# Substitutions in a minibinder against a Glycomyces ASCH domain

The target is an ASCH domain-containing protein from Glycomyces.

Target sequence: MRAFTVRPPWPDLIARGGKTIENRVRRTNYTGPVAVHAGKTLAVAEWEWARKTFGPILIPRKDNLVLGAVVAVADLVDCHAAGWPSACNTAACKSWGEMGGDIWHWVLADVRPLAEPVPARGQLGLWTPDPDLTAAIEAALDCKE

Starting binder sequence: RLNFSGEYSEETEKYLSRLRKIFEETGKGLISASREFKDKVKDEITDEDYSYIFQLLLKEIQA

Predicted complex (target, then binder):
């Protein structure tokens, strides 16, 4: 399992809003399970724009945002350059993808929100949770017992 | 805005067409197009109307 850190409030859109494209300046060859980690820092202007754009159901009040925690697990299934004809001409990329010469689309599938956020420090890029964090994430996914 | 019969008002169609045009002509993707659109219409429509127009185009893309 790998993980990537996303600035709030964007993790809420990944976990619950159908945002399946993550825009990165670095490519990856990794495919497999990924944890979506919400960073600690909130840009208030970004939160305001997102709340106005997506609404209060998807974008919670500031005091209800999850910060510094893993909020979902997904499968990282593809990584392609923004605008790549066979891979990027999709509803997901049109909805959520940024377009530019230095942008890579990390494609997520099977997004599963955690029942409870798992507190964790973030790291740059695509990082590897330690065994204790991995176990806590897996336990939080098992909301049925 | 959408009326109760599911038809868009003339005003809704005007702004939806403007957002769609920005999205299609710039090739920037919906999020970047929506930021440009919101800046251009900030003195013309409310934030609630902007959100409604954005969500209509998002649904159209997802269809």
């Amino acid at each position: 399992m790998r993980a990537f850190t996303v600035r709030p409030p964007w993790p809420d859109l990944i976990a619950r809003g159908g945002k399946t494209i993550e825009n990165r300046v670095r490519r990856t060859n990794y495919t497999g399970p990924v944890a979506v980690h919400a960073g600690k820092t909130l840009a208030v202007a970004e939160w305001e724009w997102a709340r106005k754009t997506f609404g209060p159901i998807l974008i919670p009040r500031k005091d209800n945002l999850v910060l510094g925690a893993v909020v979902a697990v997904a499968d990282l299934v593809d990584c392609h350059a923004a605008g790549w004809p066979s891979a990027c001409n999709t509803a997901a990329c049109k909805s959520w993808g940024e377009m530019g010469g230095d942008i890579w689309h990390w494609v997520l599938a099977d997004v599963r929100p955690l029942a409870e956020p798992v507190p964790a420090r973030g790291q740059l890029g695509l990082w590897t949770p330690d065994p204790d964090l991995t176990a806590a994430i897996e336990a939080a996914l098992d909301c049925k017992e | 805005r959408l009326n109760f019969s599911g038809e868009y008002s003339e005003e809704t169609e005007k702004y939806l067409s403007r957002l769609r045009k920005i999205f299609e002509e710039t090739g920037k993707g919906l999020i970047s197009a929506s930021r440009e659109f919101k800046d251009k219409v900030k003195d013309e429509i409310t934030d609630e109307d902007y959100s409604y127009i954005f969500q209509l185009l998002l649904k159209e893309i997802q269809a």

All structures and binding outcomes here are computed predictions; none comes from an assay.

## Y50V

Problem: Binder Y50, in helix 3, packs against and hydrogen-bonds to target T53. Is Y50V predicted to make a weaker binder than the starting design?

Solution: Yes, far weaker. No reliable pose emerges, perhaps because valine is too short to replace the ring against T53.

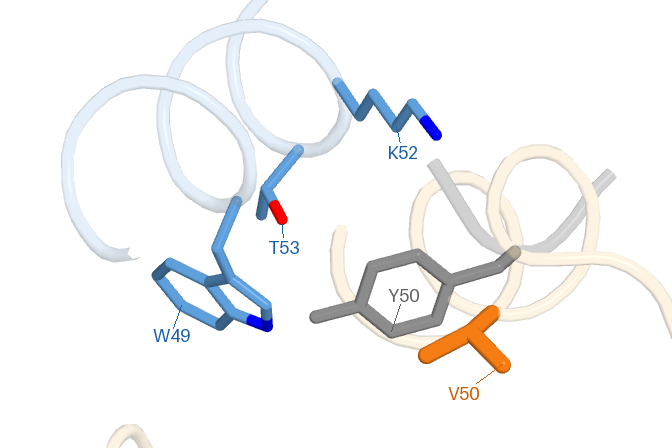
Y50V near target W49, K52 and T53, with the old side chain gray, the new one orange and target residues blue. The close-ups each come from a single predicted structure, whose polar contacts are dashed; some don't hold up in repeat predictions, and the text doesn't count them.

## I31F

Problem: Binder I31, in helix 2, rests against target W49 and W96. Predict how I31F affects complex formation.

Solution: It is predicted to be disfavoured. The ring also reaches target W10, but binder R35 loses its salt bridge to target E46, suggesting that the bulk shifts the fit.

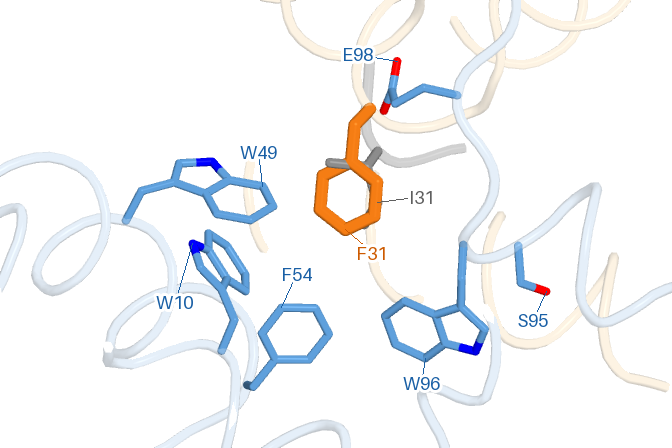
I31F near target W10, W49 and W96.

## R18L

Problem: Binder R18, in helix 1, makes no lasting target contact. In which direction does R18L shift predicted affinity?

Solution: Neither; it stays about the same. Leucine also sits outside the interface, and the starting design is kept.

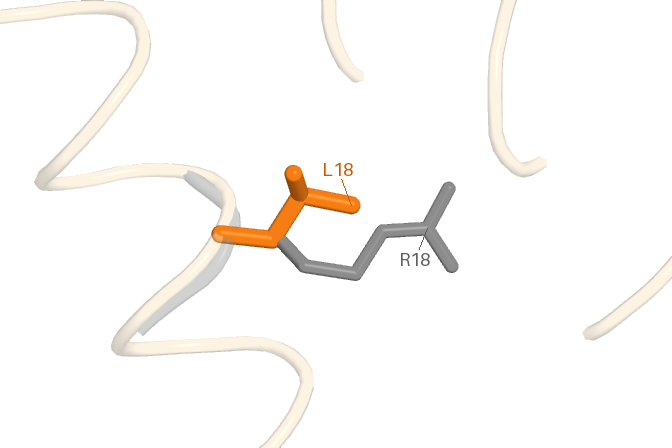
R18L, with no target residue close enough to draw.

## R35M and Q55V

Problem: Binder R35, in helix 2, forms a salt bridge with target E46 and packs on W49; binder Q55, in helix 3, grazes target T53 and F54. What affinity change is expected with R35M and Q55V?

Solution: A decrease. Uncharged M35 makes no lasting contact, V55 only grazes target T53, and binder Y50 loses its hold on T53. Either substitution could be responsible.

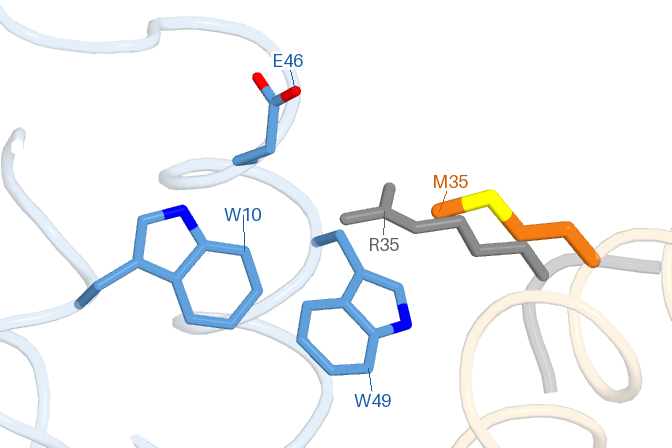
R35M near target W10, E46 and W49.

## Y50H

Problem: Binder Y50 lies against target T53 and hydrogen-bonds to it. Is the predicted effect of Y50H on affinity positive, negative or null?

Solution: Negative. Histidine only brushes target W49 and T53, and the salt bridge to E46 disappears. Its smaller, more polar ring probably covers this patch poorly.

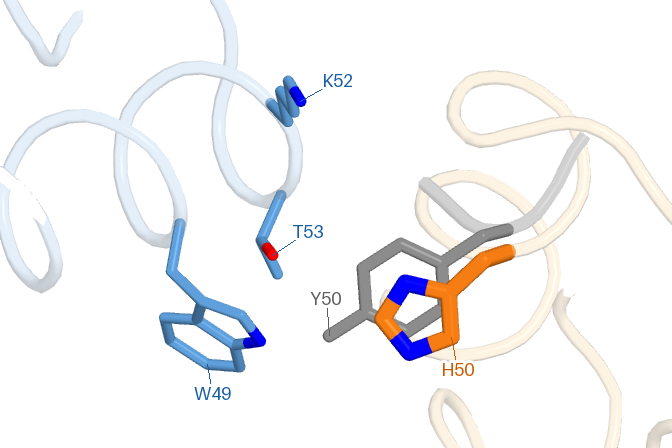
Y50H near target W49, K52 and T53.

## R35N and S51W

Problem: Binder R35 contacts target E46 and W49; binder S51, in helix 3, hydrogen-bonds to the backbone of target K52 and T53. With R35N and S51W, does predicted binding go up, down or stay flat?

Solution: Down, steeply, with no dependable pose. Asparagine lacks the charge and tryptophan may crowd the target backbone, but their effects cannot be separated.

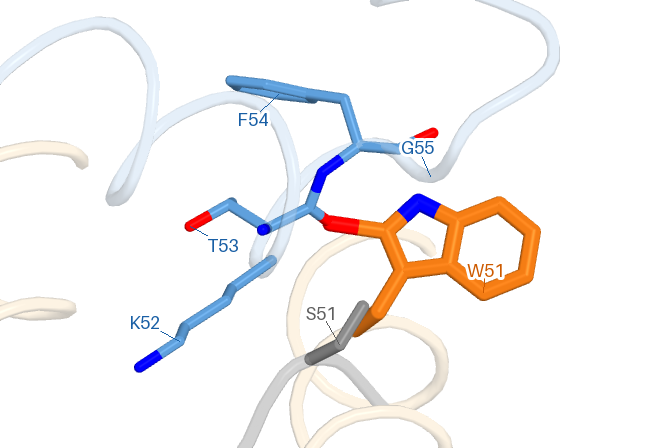
S51W near target K52, T53, F54 and G55.

## Q55F and Q62L

Problem: In binder helix 3, Q55 skims target T53 and F54, while Q62 skims target A91, S95 and W96. Are Q55F and Q62L predicted to weaken binding?

Solution: Yes, greatly, and the pose becomes uncertain. These edge positions may prefer polar side chains, though such light contacts do not explain the drop.

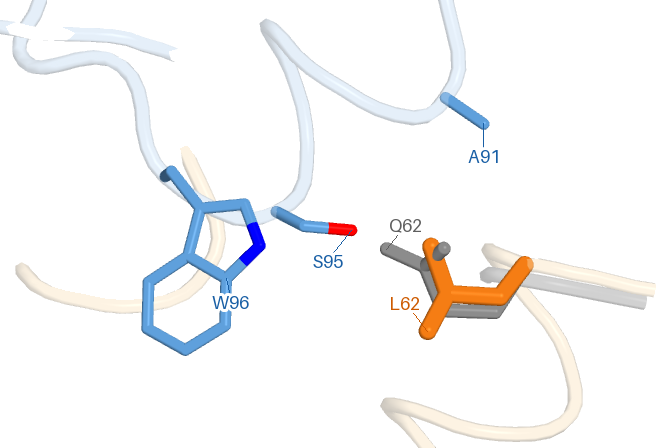
Q62L near target A91, S95 and W96.

## R35T

Problem: Binder R35 pairs with target E46 and leans on W49. Predict how R35T affects complex formation.

Solution: It is predicted to be strongly disfavoured. Threonine hardly reaches target W49 and cannot form the salt bridge, suggesting that this position needs length and positive charge.

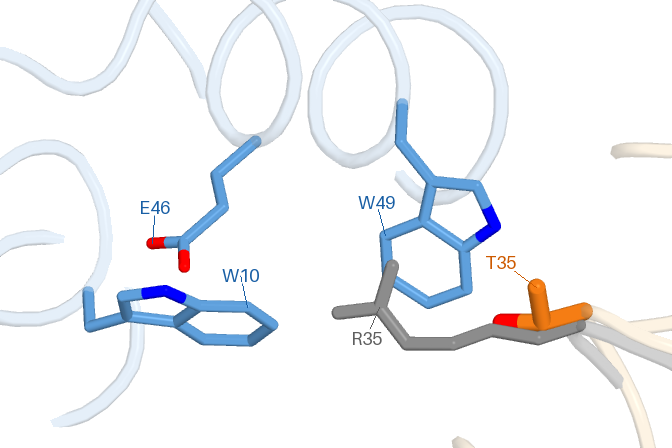
R35T near target W10, E46 and W49.

## E13K and Y50F

Problem: Binder E13, in helix 1, has no lasting target contact; binder Y50 packs on and hydrogen-bonds to target T53. Which way do E13K and Y50F shift predicted affinity?

Solution: Upward, making this mutant the best design so far. F50 still packs on target T53, so the hydroxyl appears dispensable, while K13 stays outside the interface. Binder I31 loses contact with target W96. The contacts do not explain the gain, and neither substitution can be credited alone.

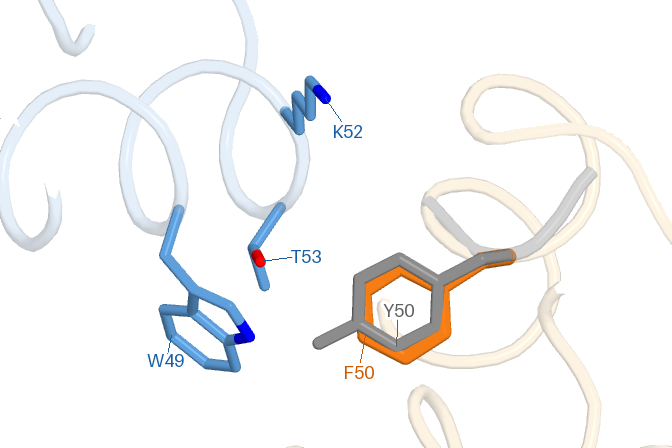
Y50F near target W49, K52 and T53.

## F50H

Problem: In the best design so far, binder F50 packs against target T53. What affinity change is expected with F50H?

Solution: A large decrease. H50 makes no lasting contact, and binder F23 parts from target K94. Again, a larger, less polar ring seems to suit this spot.

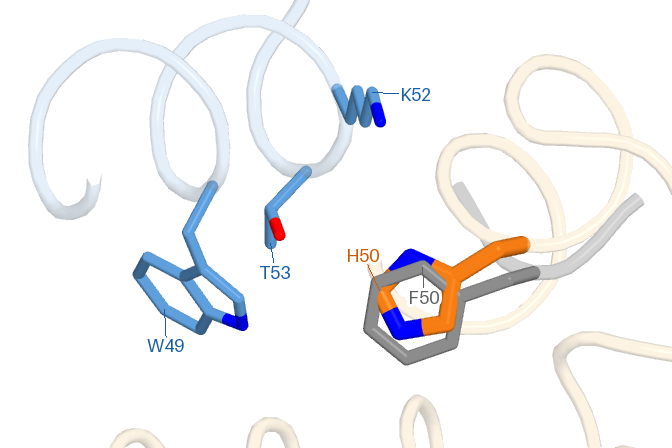
F50H near target W49, K52 and T53.

## S34M and K38R

Problem: In binder helix 2, S34 grazes target W49, and K38 sits near the similarly charged target K52. Is the predicted effect of S34M with K38R positive, negative or null?

Solution: Strongly negative. M34 packs on target W49, but R38 keeps a positive charge beside K52, which loses its salt bridge to binder D47. That loss may outweigh the added packing.

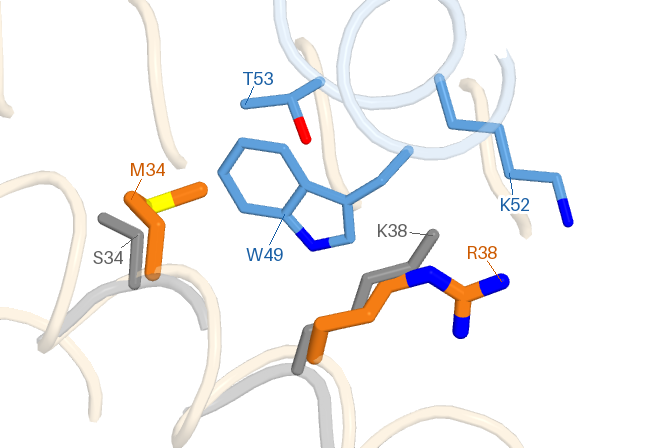
K38R and S34M near target W49, K52 and T53.

## G29V and K38L

Problem: Binder G29, in a loop, brushes target G97, E98 and M99; binder K38 lies near target K52. With G29V and K38L, does predicted binding go up, down or stay flat?

Solution: Far down, with no trustworthy pose. Leucine removes the like charge, but valine may strain a loop that relies on glycine. Neither is tested alone.

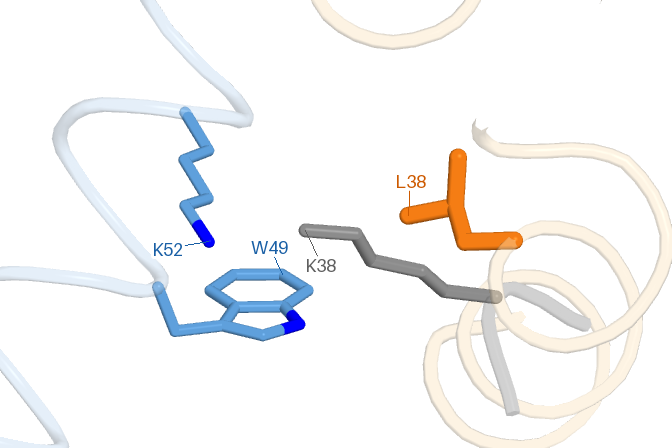
K38L near target W49 and K52, with the mutant laid onto the earlier design's pose.

## K38H

Problem: Binder K38 holds its positive charge close to target K52. Is K38H predicted to make a weaker binder?

Solution: No, a stronger one, and it becomes the best design so far. H38 hydrogen-bonds to target W49 and packs against K52. Being mostly neutral, histidine probably also eases the repulsion.

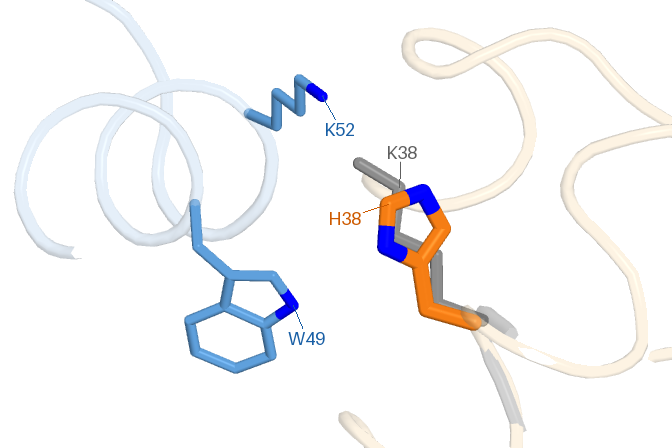
K38H near target W49 and K52.

## D47L and F54I

Problem: In binder helix 3, D47 packs on target K52 and forms a salt bridge with it; binder F54 packs on target T53 and F54. Predict how D47L and F54I affect complex formation.

Solution: It is predicted to be strongly disfavoured. L47 touches target K52 without the salt bridge, I54 keeps only T53, and the bridge to E46 also goes. Lost charge pairing and aromatic packing may both contribute.

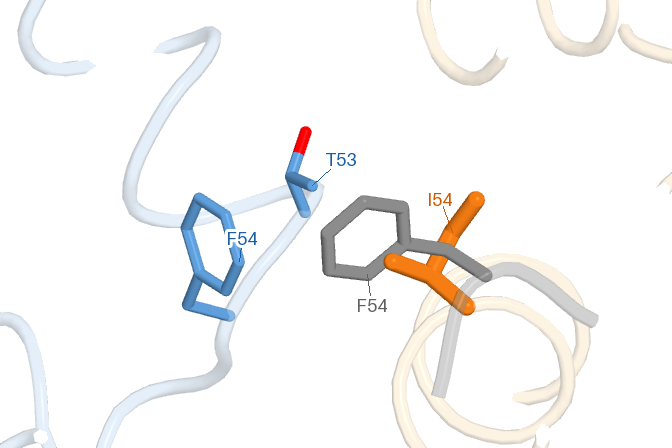
F54I near target T53 and F54.

## I31V and R35F

Problem: Binder I31 and R35 both rest on target W49, and R35 also pairs with E46. Which way do I31V and R35F shift predicted affinity?

Solution: Sharply downward. Both new residues touch target W49, and V31 reaches W96, but the E46 salt bridge is gone, as is binder F23's contact with target K94. The missing charge is a plausible cause, though not isolated here.

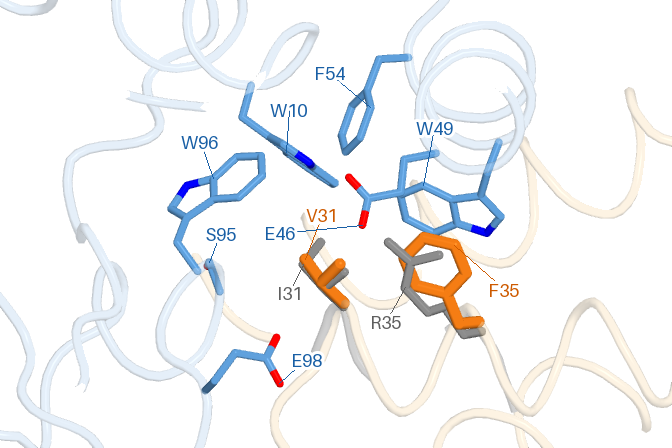
I31V and R35F near target W10, E46, W49 and W96.

## D47P and F50H

Problem: Binder D47 pairs with target K52, and binder F50 now packs on target W49 and T53. What affinity change is expected with D47P and F50H?

Solution: A large decrease. P47 touches target K52 without pairing, H50 keeps only T53, and the E46 salt bridge is lost. Histidine already fares poorly here, and proline may also disturb helix 3.

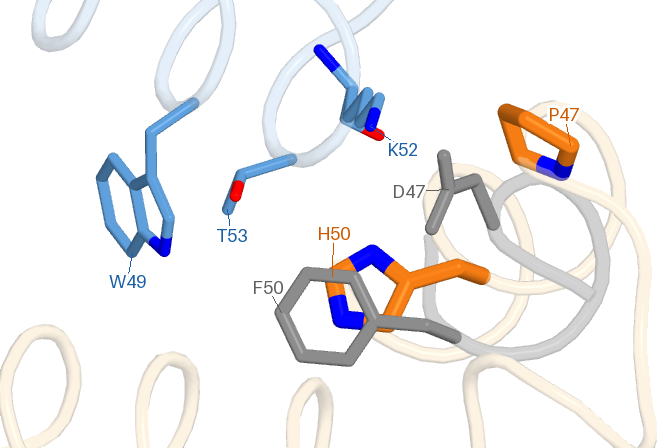
F50H and D47P near target W49, K52 and T53.

## R35K

Problem: Binder R35 bridges to target E46 and packs on W49. Is the predicted effect of R35K positive, negative or null?

Solution: Positive, and this mutant becomes the best design so far. Lysine keeps both interactions, consistent with a need for a long, positive side chain. The contacts do not show why it surpasses arginine.

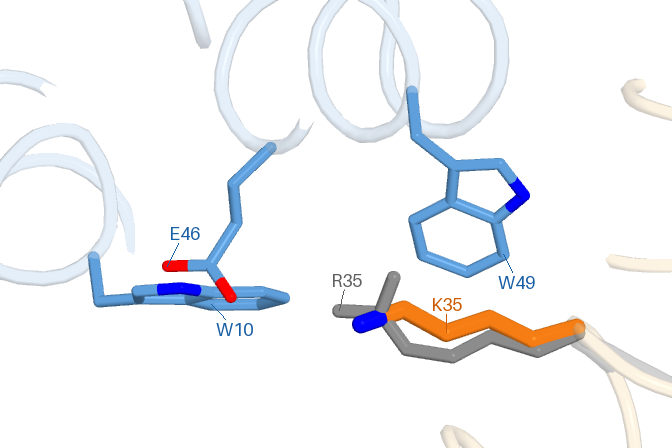
R35K near target W10, E46 and W49.

## The final design

The best design overall carries E13K, R35K, K38H and Y50F. It is predicted to bind far better than the start, with a confidently modelled interface.

Final binder sequence: RLNFSGEYSEETKKYLSRLRKIFEETGKGLISASKEFHDKVKDEITDEDFSYIFQLLLKEIQA

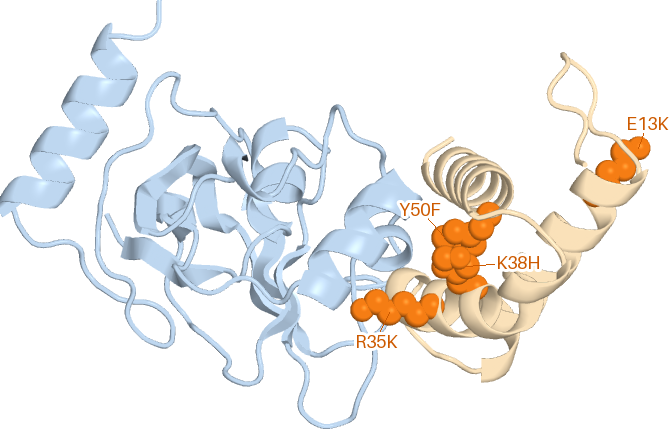
The final complex, with the target pale blue, the binder pale orange and the side chains changed from the start as orange spheres.

## What this target wants from a binder

The predictions favor an interface carried by binder helices 2 and 3. Around target W49, they favor isoleucine at binder position 31, lysine at 35 to pair with target E46, and histidine at 38 to hydrogen-bond to W49 without repelling K52.

Along target K52, T53 and F54, they favor a large aromatic ring at binder position 50, phenylalanine in the best design. They also support keeping binder D47 for its salt bridge, S51 for backbone hydrogen bonds and F54 for packing, though these change only in paired substitutions. Binder F23, L30, L58 and I61 cover target A91, K94 and S95, and binder S32 hydrogen-bonds to target E98, but none of these is varied.

The predictions argue against uncharged residues at binder position 35, valine or histidine at 50, phenylalanine at 31 and a positive charge at 38. Extra hydrophobic contact does not appear to make up for a lost salt bridge.